Researcher: The target is a DUF2750 domain-containing protein from Alteromonadaceae: MLKDDEFINLNPDQRIAKFFETVNAQGELFILNDDDGCVMLTSDDEEGVPVWPTASLASMWADQEWEHCEAKAISLDVWLSRWTEGLSKDFLNVIIAPLPAEESELMTPEDFADKLA

The starting minibinder is: SLRKVTAEELEKAKKTDDPIEMRRFVLKVPRSELGFFYGTLPVKKLRDPEYVKKLIEDFREFLRKKGFSEKQINKLVNVLIEIIPDIIKYFGDV

Computed backbone of the complex, before any changes:
Amino acid sequence: MLKDDEFINLNPDQRIAKFFETVNAQGELFILNDDDGCVMLTSDDEEGVPVWPTASLASMWADQEWEHCEAKAISLDVWLSRWTEGLSKDFLNVIIAPLPAEESELMTPEDFADKLA
Amino acid sequence: SLRKVTAEELEKAKKTDDPIEMRRFVLKVPRSELGFFYGTLPVKKLRDPEYVKKLIEDFREFLRKKGFSEKQINKLVNVLIEIIPDIIKYFGDV
Repeated sequence: MLKDDEFINLNPDQRIAKFFETVNAQGELFILNDDDGCVMLTSDDEEGVPVWPTASLASMWADQEWEHCEAKAISLDVWLSRWTEGLSKDFLNVIIAPLPAEESELMTPEDFADKLA
Repeated sequence: SLRKVTAEELEKAKKTDDPIEMRRFVLKVPRSELGFFYGTLPVKKLRDPEYVKKLIEDFREFLRKKGFSEKQINKLVNVLIEIIPDIIKYFGDV
């Protein structure tokens, strides 16, 4: 089981690798929902959907800006069949496991999907 | 956090027939100029007919104030109308 402290203490490249290892093994990833829908972020003038490998990491990030949000699991099957196309059509990126006060890795939805399963 | 639409972007949108350019512009204006889609992919709000009606009305008014022709306004509004069910289809619960 991936622990938050273990993940946070990895360097950025290690966190990206651990993210994919974790989600591919568990078959799901996590987003943040508010009352209206999925949270989006702006990073370096690009927009994207943040994703996390665990509900706990998603919730830790939310404590800073989105305290009313909840982590929601999305299966990789639903992600590959629906979210990938939707994000591509709306010119949205995937933001990989953003942490507070850290730079984040962005991927196109196509490149992100290529690393899943 | 979103940048406002520039004069160059507006002039390009007044003339374009490119579906990709039209969709990009139509996604930007509600977020950056009209206060819709703030911070979320808002599936629940997009199922509300009053929210959608106001979004479309405000979008038409914005384009008229910026000097878009009625022909171009109708084309861009049709793109916006197509985007709404797509967001629900791709990001909504089934």

Modeller: All structures and binding effects here are computed rather than measured, so experiments might show something different.

Researcher: The first variant changes binder Leu2 to Phe and Arg24 to Ala. Leu2 rests against target Glu47, and Arg24 against target Phe91. Are these edits likely to reinforce the interaction?

Modeller: No, they likely undermine it severely, and both are dropped. No reliable binding pose emerges. Alanine may leave target Phe91 uncovered, but either edit could be responsible.

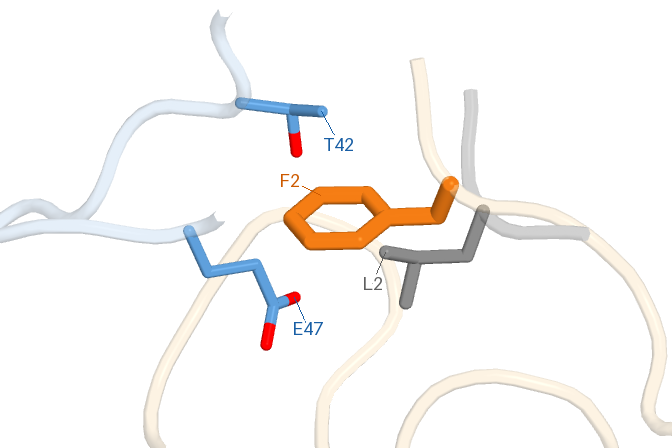
Leu2 to Phe is overlaid on the earlier pose near target Thr42 and Glu47, with the old side chain gray, the new one orange and target residues blue. In every panel, a dashed line is a polar contact in that particular model; the discussion ignores those that don't recur across predictions.

Researcher: Binder Phe91 sits in a loop against target Trp83, Gly86 and Leu87. Is Phe91 to Val expected to increase affinity?

Modeller: No, a large decrease is expected, so Phe91 stays. The complex becomes uncertain. Valine is probably too short to cover this hydrophobic patch, where target Gly86 leaves room for a ring.

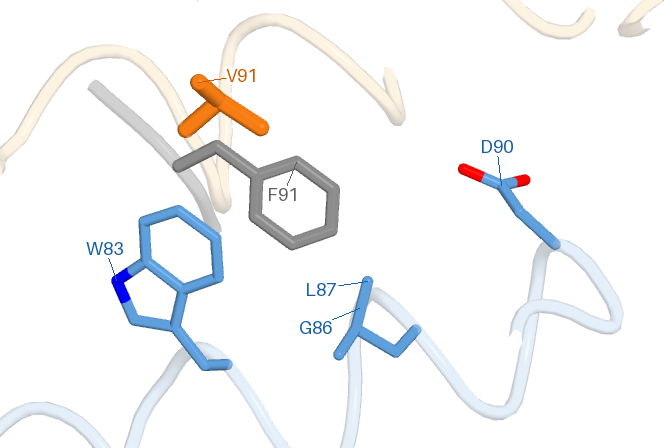
Phe91 to Val is shown with target Trp83, Gly86, Leu87 and Asp90.

Researcher: Binder Tyr90 lies along target Arg82, Glu85, Gly86 and Lys89, hydrogen-bonding to Glu85. How is binding affected by Tyr90 to Leu, plus Leu2 to Ile beside target Glu47?

Modeller: Very negatively, in the prediction, and neither is kept. The binder finds no convincing placement. Leucine may fit the target helix less well than a flat ring, though that edit isn't isolated.

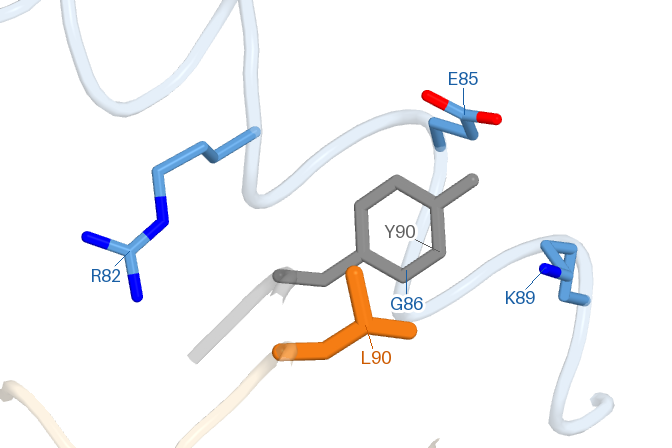
Tyr90 to Leu is shown with target Arg82, Glu85, Gly86 and Lys89.

Researcher: Binder Arg24 leans on target Phe91, while binder Pro42 grazes target Asp36. Do Arg24 to Asn and Pro42 to Tyr make a better binder?

Modeller: No, a much worse one is predicted, with no dependable pose, so both are discarded. Shortening Arg24 is again a suspect, but replacing the rigid proline could also disturb its loop.

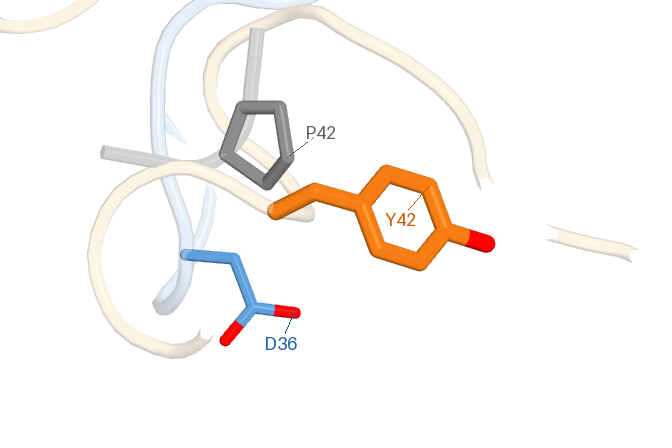
Pro42 to Tyr is overlaid on the earlier pose beside target Asp36.

Researcher: Binder Leu41 makes a backbone hydrogen bond with target Cys38 and nestles against Cys38, Met40 and Leu92. Is Leu41 to Ala likely to reinforce the interaction?

Modeller: No, it likely undermines it, so Leu41 stays. Alanine only brushes target Asp36, Gly37 and Cys38. The binder shifts, and its Gly39 loses the backbone bond to target Met40. A larger hydrophobic side chain probably anchors this loop.

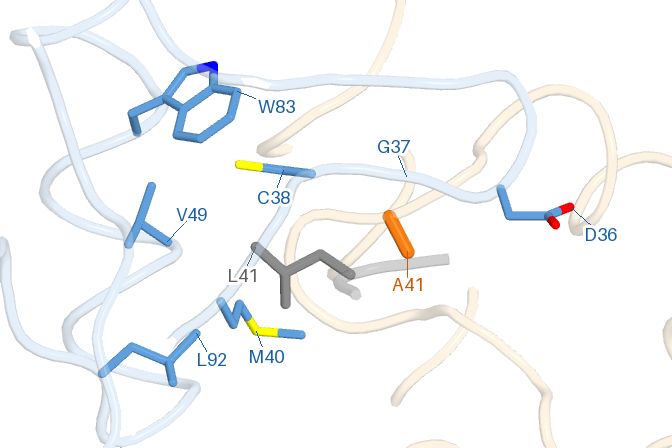
Leu41 to Ala is shown with target residues including Cys38, Met40 and Leu92.

Researcher: Binder Val43, in the third helix, bonds backbone to backbone with target Asp36. Is Val43 to Ile expected to increase affinity?

Modeller: No real change is expected, and the edit isn't kept. Isoleucine makes the same bond, which presumably depends little on the side chain.

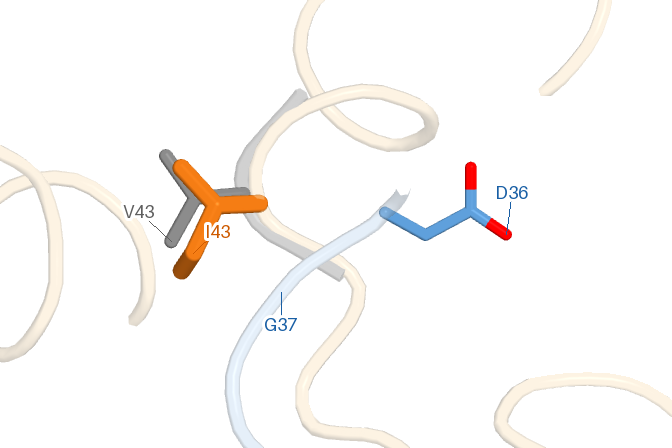
Val43 to Ile is shown with target Asp36 and Gly37.

Researcher: Binder Lys45 forms a salt bridge with target Asp36, and binder Tyr90 covers the helix around target Gly86. How is binding affected by Lys45 to Val and Tyr90 to Val?

Modeller: Very negatively, as modelled, so both are dropped. No trustworthy pose remains. The pair removes both a complementary charge and a broad ring, and either loss could matter.

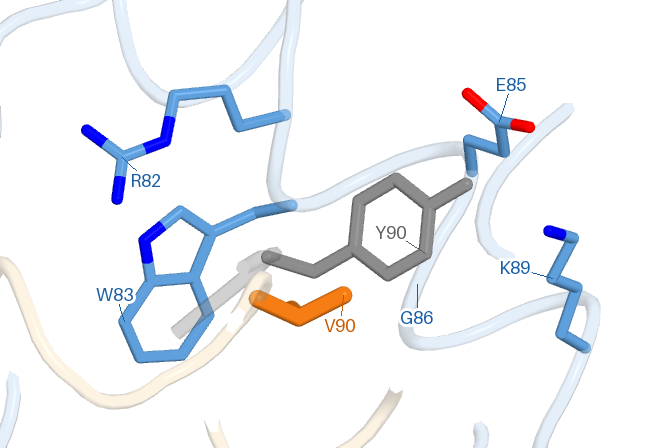
Tyr90 to Val is shown with target Arg82, Trp83, Glu85, Gly86 and Lys89.

Researcher: Binder Asp48 is in a loop with no lasting target contact. Does Asp48 to Asn make a better binder?

Modeller: Yes, it is predicted to, and this becomes the current lead. Asparagine makes no stable contact either. Removing a negative charge might suit this acidic target, but contacts don't explain the gain.

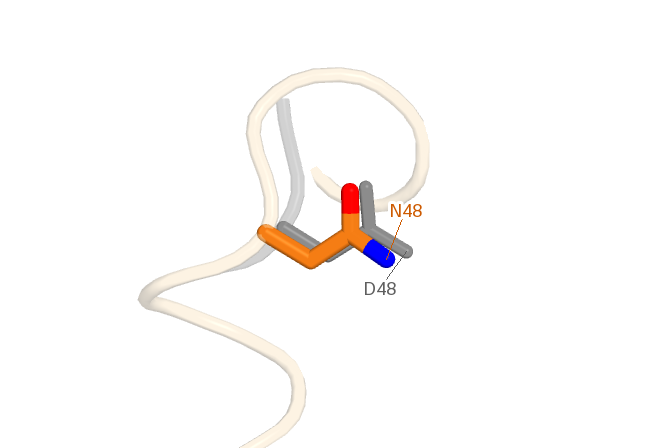
Asp48 to Asn is shown, with no target residue close enough to draw.

Researcher: In the binder's fifth helix, Pro85 has no regular partner, while Tyr90 hydrogen-bonds to target Glu85. Are Pro85 to Glu and Tyr90 to Phe likely to reinforce the interaction?

Modeller: Yes, they likely do, and both join the current lead. Phe90 still lies along target Arg82, Glu85, Gly86 and Lys89, suggesting the hydroxyl is dispensable. Binder Glu85 finds no partner, and binder Leu41 loses touch with target Leu92. Removing proline may steady the helix, but the credit can't be divided.

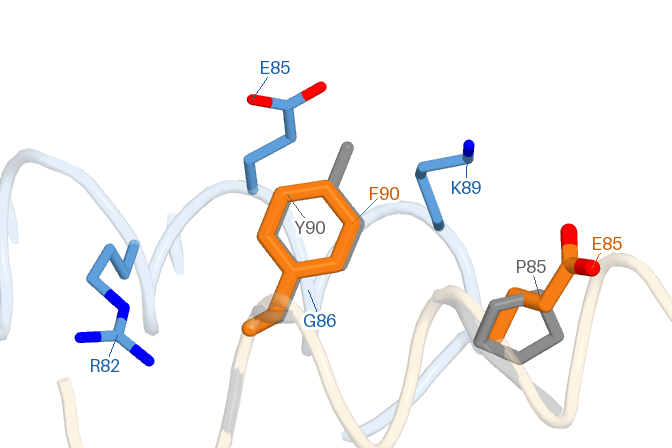
Tyr90 to Phe and Pro85 to Glu are shown with target Arg82, Glu85, Gly86 and Lys89.

Researcher: Binder Leu2, in the N-terminal loop, touches target Glu47. Is Leu2 to Arg expected to increase affinity?

Modeller: Yes, an increase is expected, and it enters the current lead. Arg2 forms a salt bridge with target Glu47. A positive charge plausibly suits that carboxylate better than a hydrocarbon does.

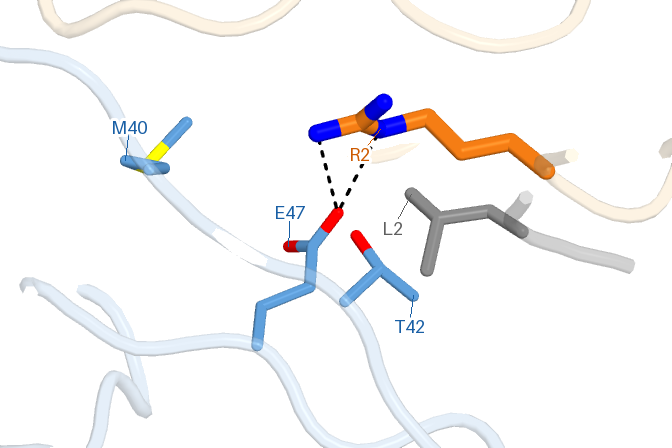
Leu2 to Arg is shown with target Met40, Thr42 and Glu47.

Researcher: Binder Ala7, in the first helix, has no consistent target contact. How is binding affected by Ala7 to Lys?

Modeller: It isn't really, by the prediction, so Ala7 stays. Lysine gains no partner, and binder Arg3 loses its salt bridge to target Asp45 at little apparent cost.

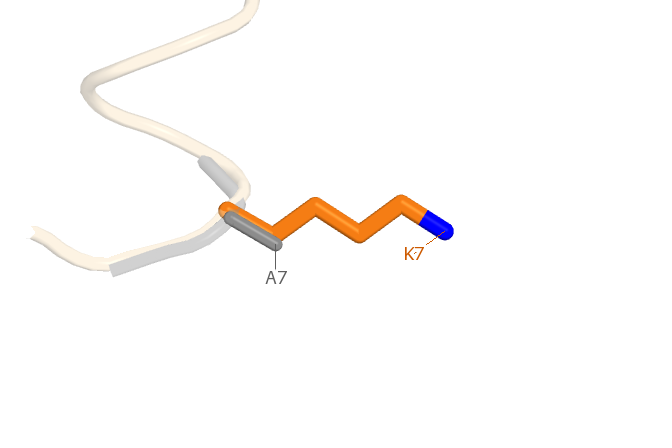
Ala7 to Lys is shown, with no target residue in range.

Researcher: Binder Arg31, in the second helix, touches target Met40 and pairs with target Glu47. Does Arg31 to Glu make a better binder?

Modeller: No, it is predicted to be about the same, and isn't adopted. Glu31 puts a like charge near target Glu47, and binder Arg3 loses its bridge to target Asp45. The contacts don't explain this tolerance, though they suggest these bridges are dispensable.

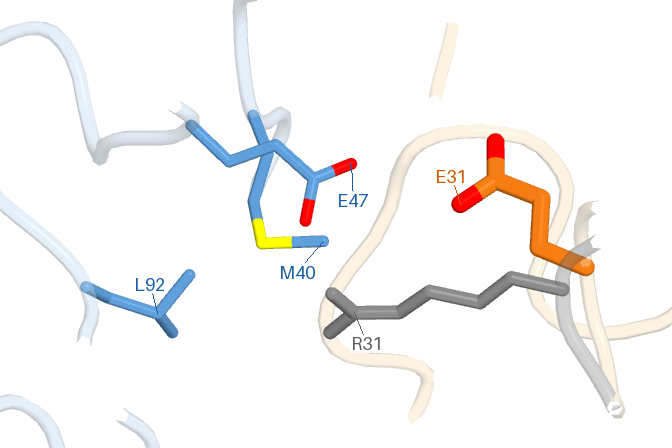
Arg31 to Glu is shown with target Met40, Glu47 and Leu92.

Researcher: Binder Lys71, in the fifth helix, doesn't engage the target. Is Lys71 to Glu likely to reinforce the interaction?

Modeller: No, it likely leaves it as is, and the current lead stands. Glutamate also makes no lasting contact, so charge here seems unimportant.

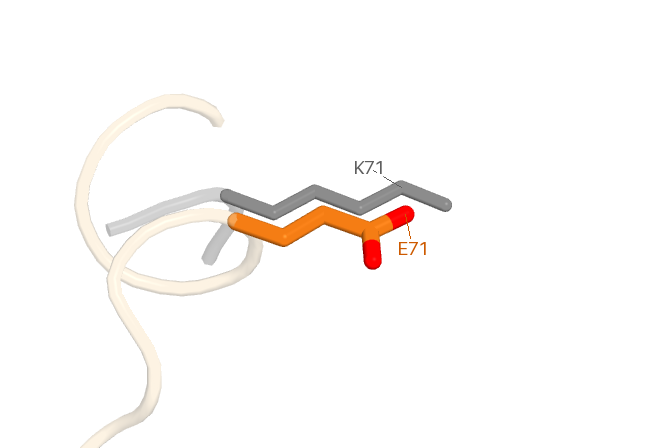
Lys71 to Glu is shown, with no target residue nearby.

Researcher: Binder Val5, Glu8 and Gln72 all lack stable target contacts. Are Val5 to Pro, Glu8 to Lys and Gln72 to Arg expected to increase affinity?

Modeller: No, a large decrease is expected, and the variant is dropped. Its pose is unreliable. Proline might distort the loop before the first helix, but contacts identify no culprit.

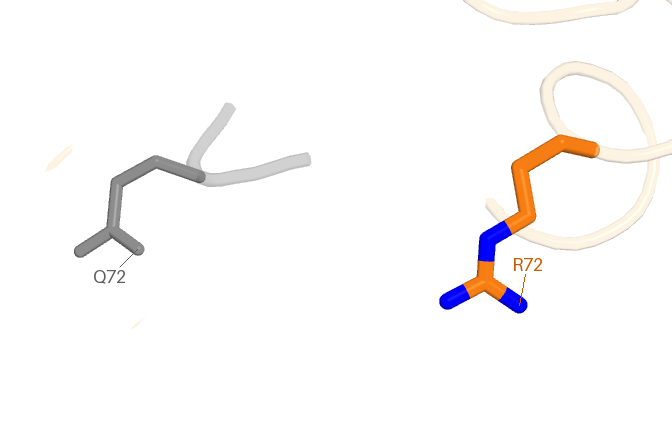
Gln72 to Arg is overlaid on the earlier pose, with no target residue in range.

Researcher: Binder Arg24 rests on target Phe91, binder Glu82 skims target Lys89, and the backbone of binder Lys89 bonds to target Arg82. How is binding affected by Arg24 to Glu, Glu82 to Met and Lys89 to Arg?

Modeller: Very negatively, as computed, so none is kept. Glu24 still reaches target Phe91, but binder Ile20 and Arg23 lose it. Met82 has no partner, while Arg89 only grazes target Arg82. Looser packing around target Phe91 may contribute, though no edit is isolated.

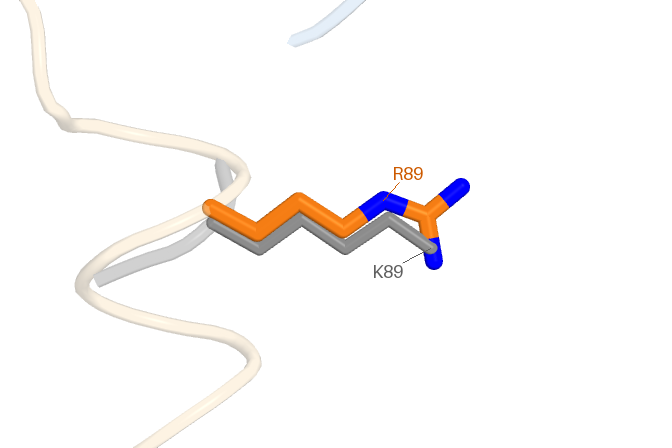
Lys89 to Arg is shown, with no target residue close enough to draw.

Researcher: Binder Glu8 and Glu57, in the first and fourth helices, have no regular target partners. Do Glu8 to Lys and Glu57 to Lys make a better binder?

Modeller: No, a worse one is predicted, and both are dropped. Neither lysine engages the target. Binder Arg3 loses its bridge to target Asp45, but that was tolerated before, so the cause is unclear.

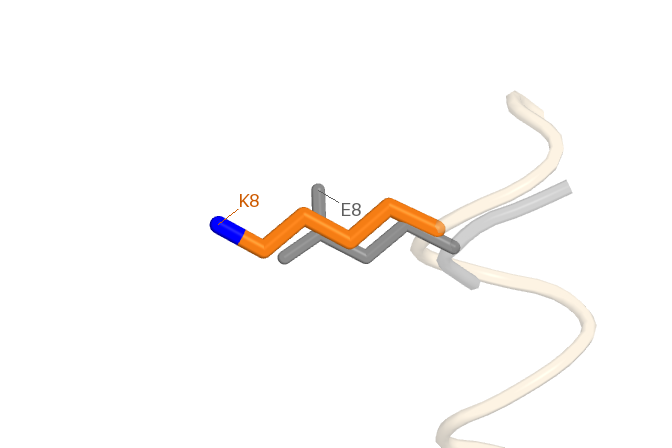
Glu8 to Lys is shown, with no target residue nearby.

Researcher: Binder Leu41 touches target Cys38 and Met40, while binder Pro30 and Gln72 have no lasting contacts. Are Pro30 to Leu, Leu41 to Ile and Gln72 to Arg likely to reinforce the interaction?

Modeller: Yes, they likely do, and all enter the current lead. Ile41 keeps the backbone bond to target Cys38 and meets target Leu92, while Leu30 and Arg72 make no stable contact. Binder Arg31 trades target Glu47 for Leu92 and the Asp90 backbone, and binder Thr40 gains a hydrogen bond to target Asp34. The loop may sit better, but no single edit can be credited.

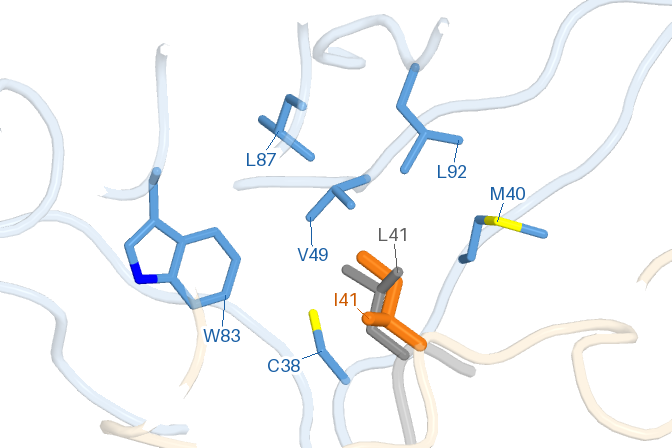
Leu41 to Ile is shown with target residues including Cys38, Met40 and Leu92.

Researcher: Binder Arg23 pairs with target Asp90 and bonds to the target's Lys89 backbone. Binder Arg31 touches target Met40, Asp90 and Leu92, and binder Lys44 meets target Asp34, Asp36 and Gly37. Are Arg23 to Ala, Arg31 to Lys and Lys44 to Tyr expected to increase affinity?

Modeller: No, a large decrease is expected, so the current lead holds. Lys31 pairs with target Glu47 and Tyr44 bonds to target Asn33, but Ala23 loses its contacts and binder Ile20 leaves target Phe91. Removing Arg23 is a plausible but unproven cause.

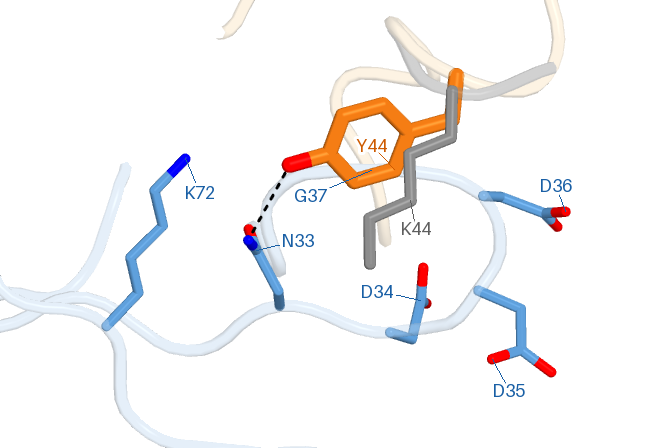
Lys44 to Tyr is shown with target residues including Asn33, Asp34, Asp36 and Gly37.

Researcher: Binder Ile41 touches target Leu92, binder Pro42 rests on target Asp36, and binder Lys45 forms a salt bridge with that aspartate. How is binding affected by Ile41 to Met, Pro42 to Gly and Lys45 to Ala?

Modeller: Very negatively, in the model, and none is kept. Met41 lies against target Cys38 and Met40 instead, Gly42 hardly reaches Asp36, and Ala45 keeps only a backbone bond to it. A floppier loop and the missing charge could both contribute.

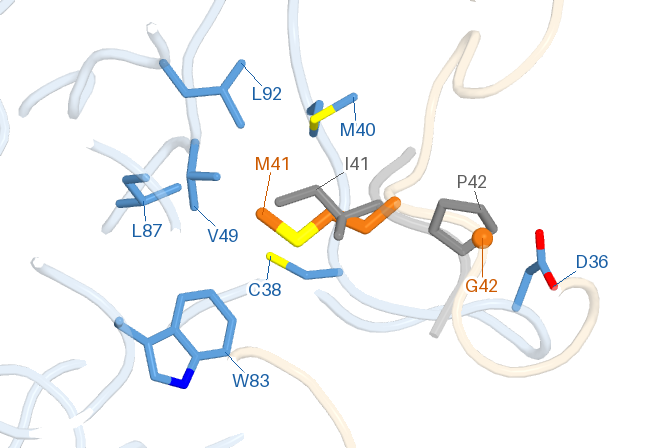
Ile41 to Met and Pro42 to Gly are shown with target residues including Asp36, Cys38, Met40 and Leu92.

Researcher: Which design is best overall?

Modeller: The current lead, carrying Leu2 to Arg, Pro30 to Leu, Leu41 to Ile, Asp48 to Asn, Gln72 to Arg, Pro85 to Glu and Tyr90 to Phe. It has a confident modelled interface and is predicted to bind far better than the start: SRRKVTAEELEKAKKTDDPIEMRRFVLKVLRSELGFFYGTIPVKKLRNPEYVKKLIEDFREFLRKKGFSEKRINKLVNVLIEIIEDIIKFFGDV

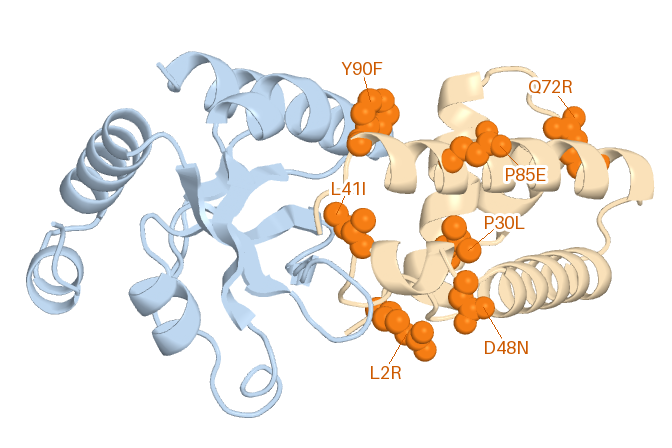
The final complex shows the target in pale blue, the binder in pale orange and the changed side chains as orange spheres.

Researcher: What does this target want from a binder?

Modeller: The predictions favor aromatic rings at binder positions 90 and 91, against the target helix around Trp83, Gly86 and Leu87. They favor isoleucine or leucine at binder position 41, in a stretch whose backbone bonds to target Asp36, Cys38 and Met40, with binder Pro42 and Lys45 beside Asp36. The best design also keeps Ile20, Arg24 and Leu27 around target Phe91, and Arg23 paired with target Asp90. Arginine is favored at binder position 2, although its bridge to target Glu47 doesn't persist in the final model.

The clearest things to avoid are small side chains at binder positions 41 and 91. Replacing binder Arg23, Arg24, Pro42 or Lys45, or losing the ring at 90, also looks risky, though only from combined edits. Adding positive charge away from the interface brings no reliable predicted gain, even against this acidic target.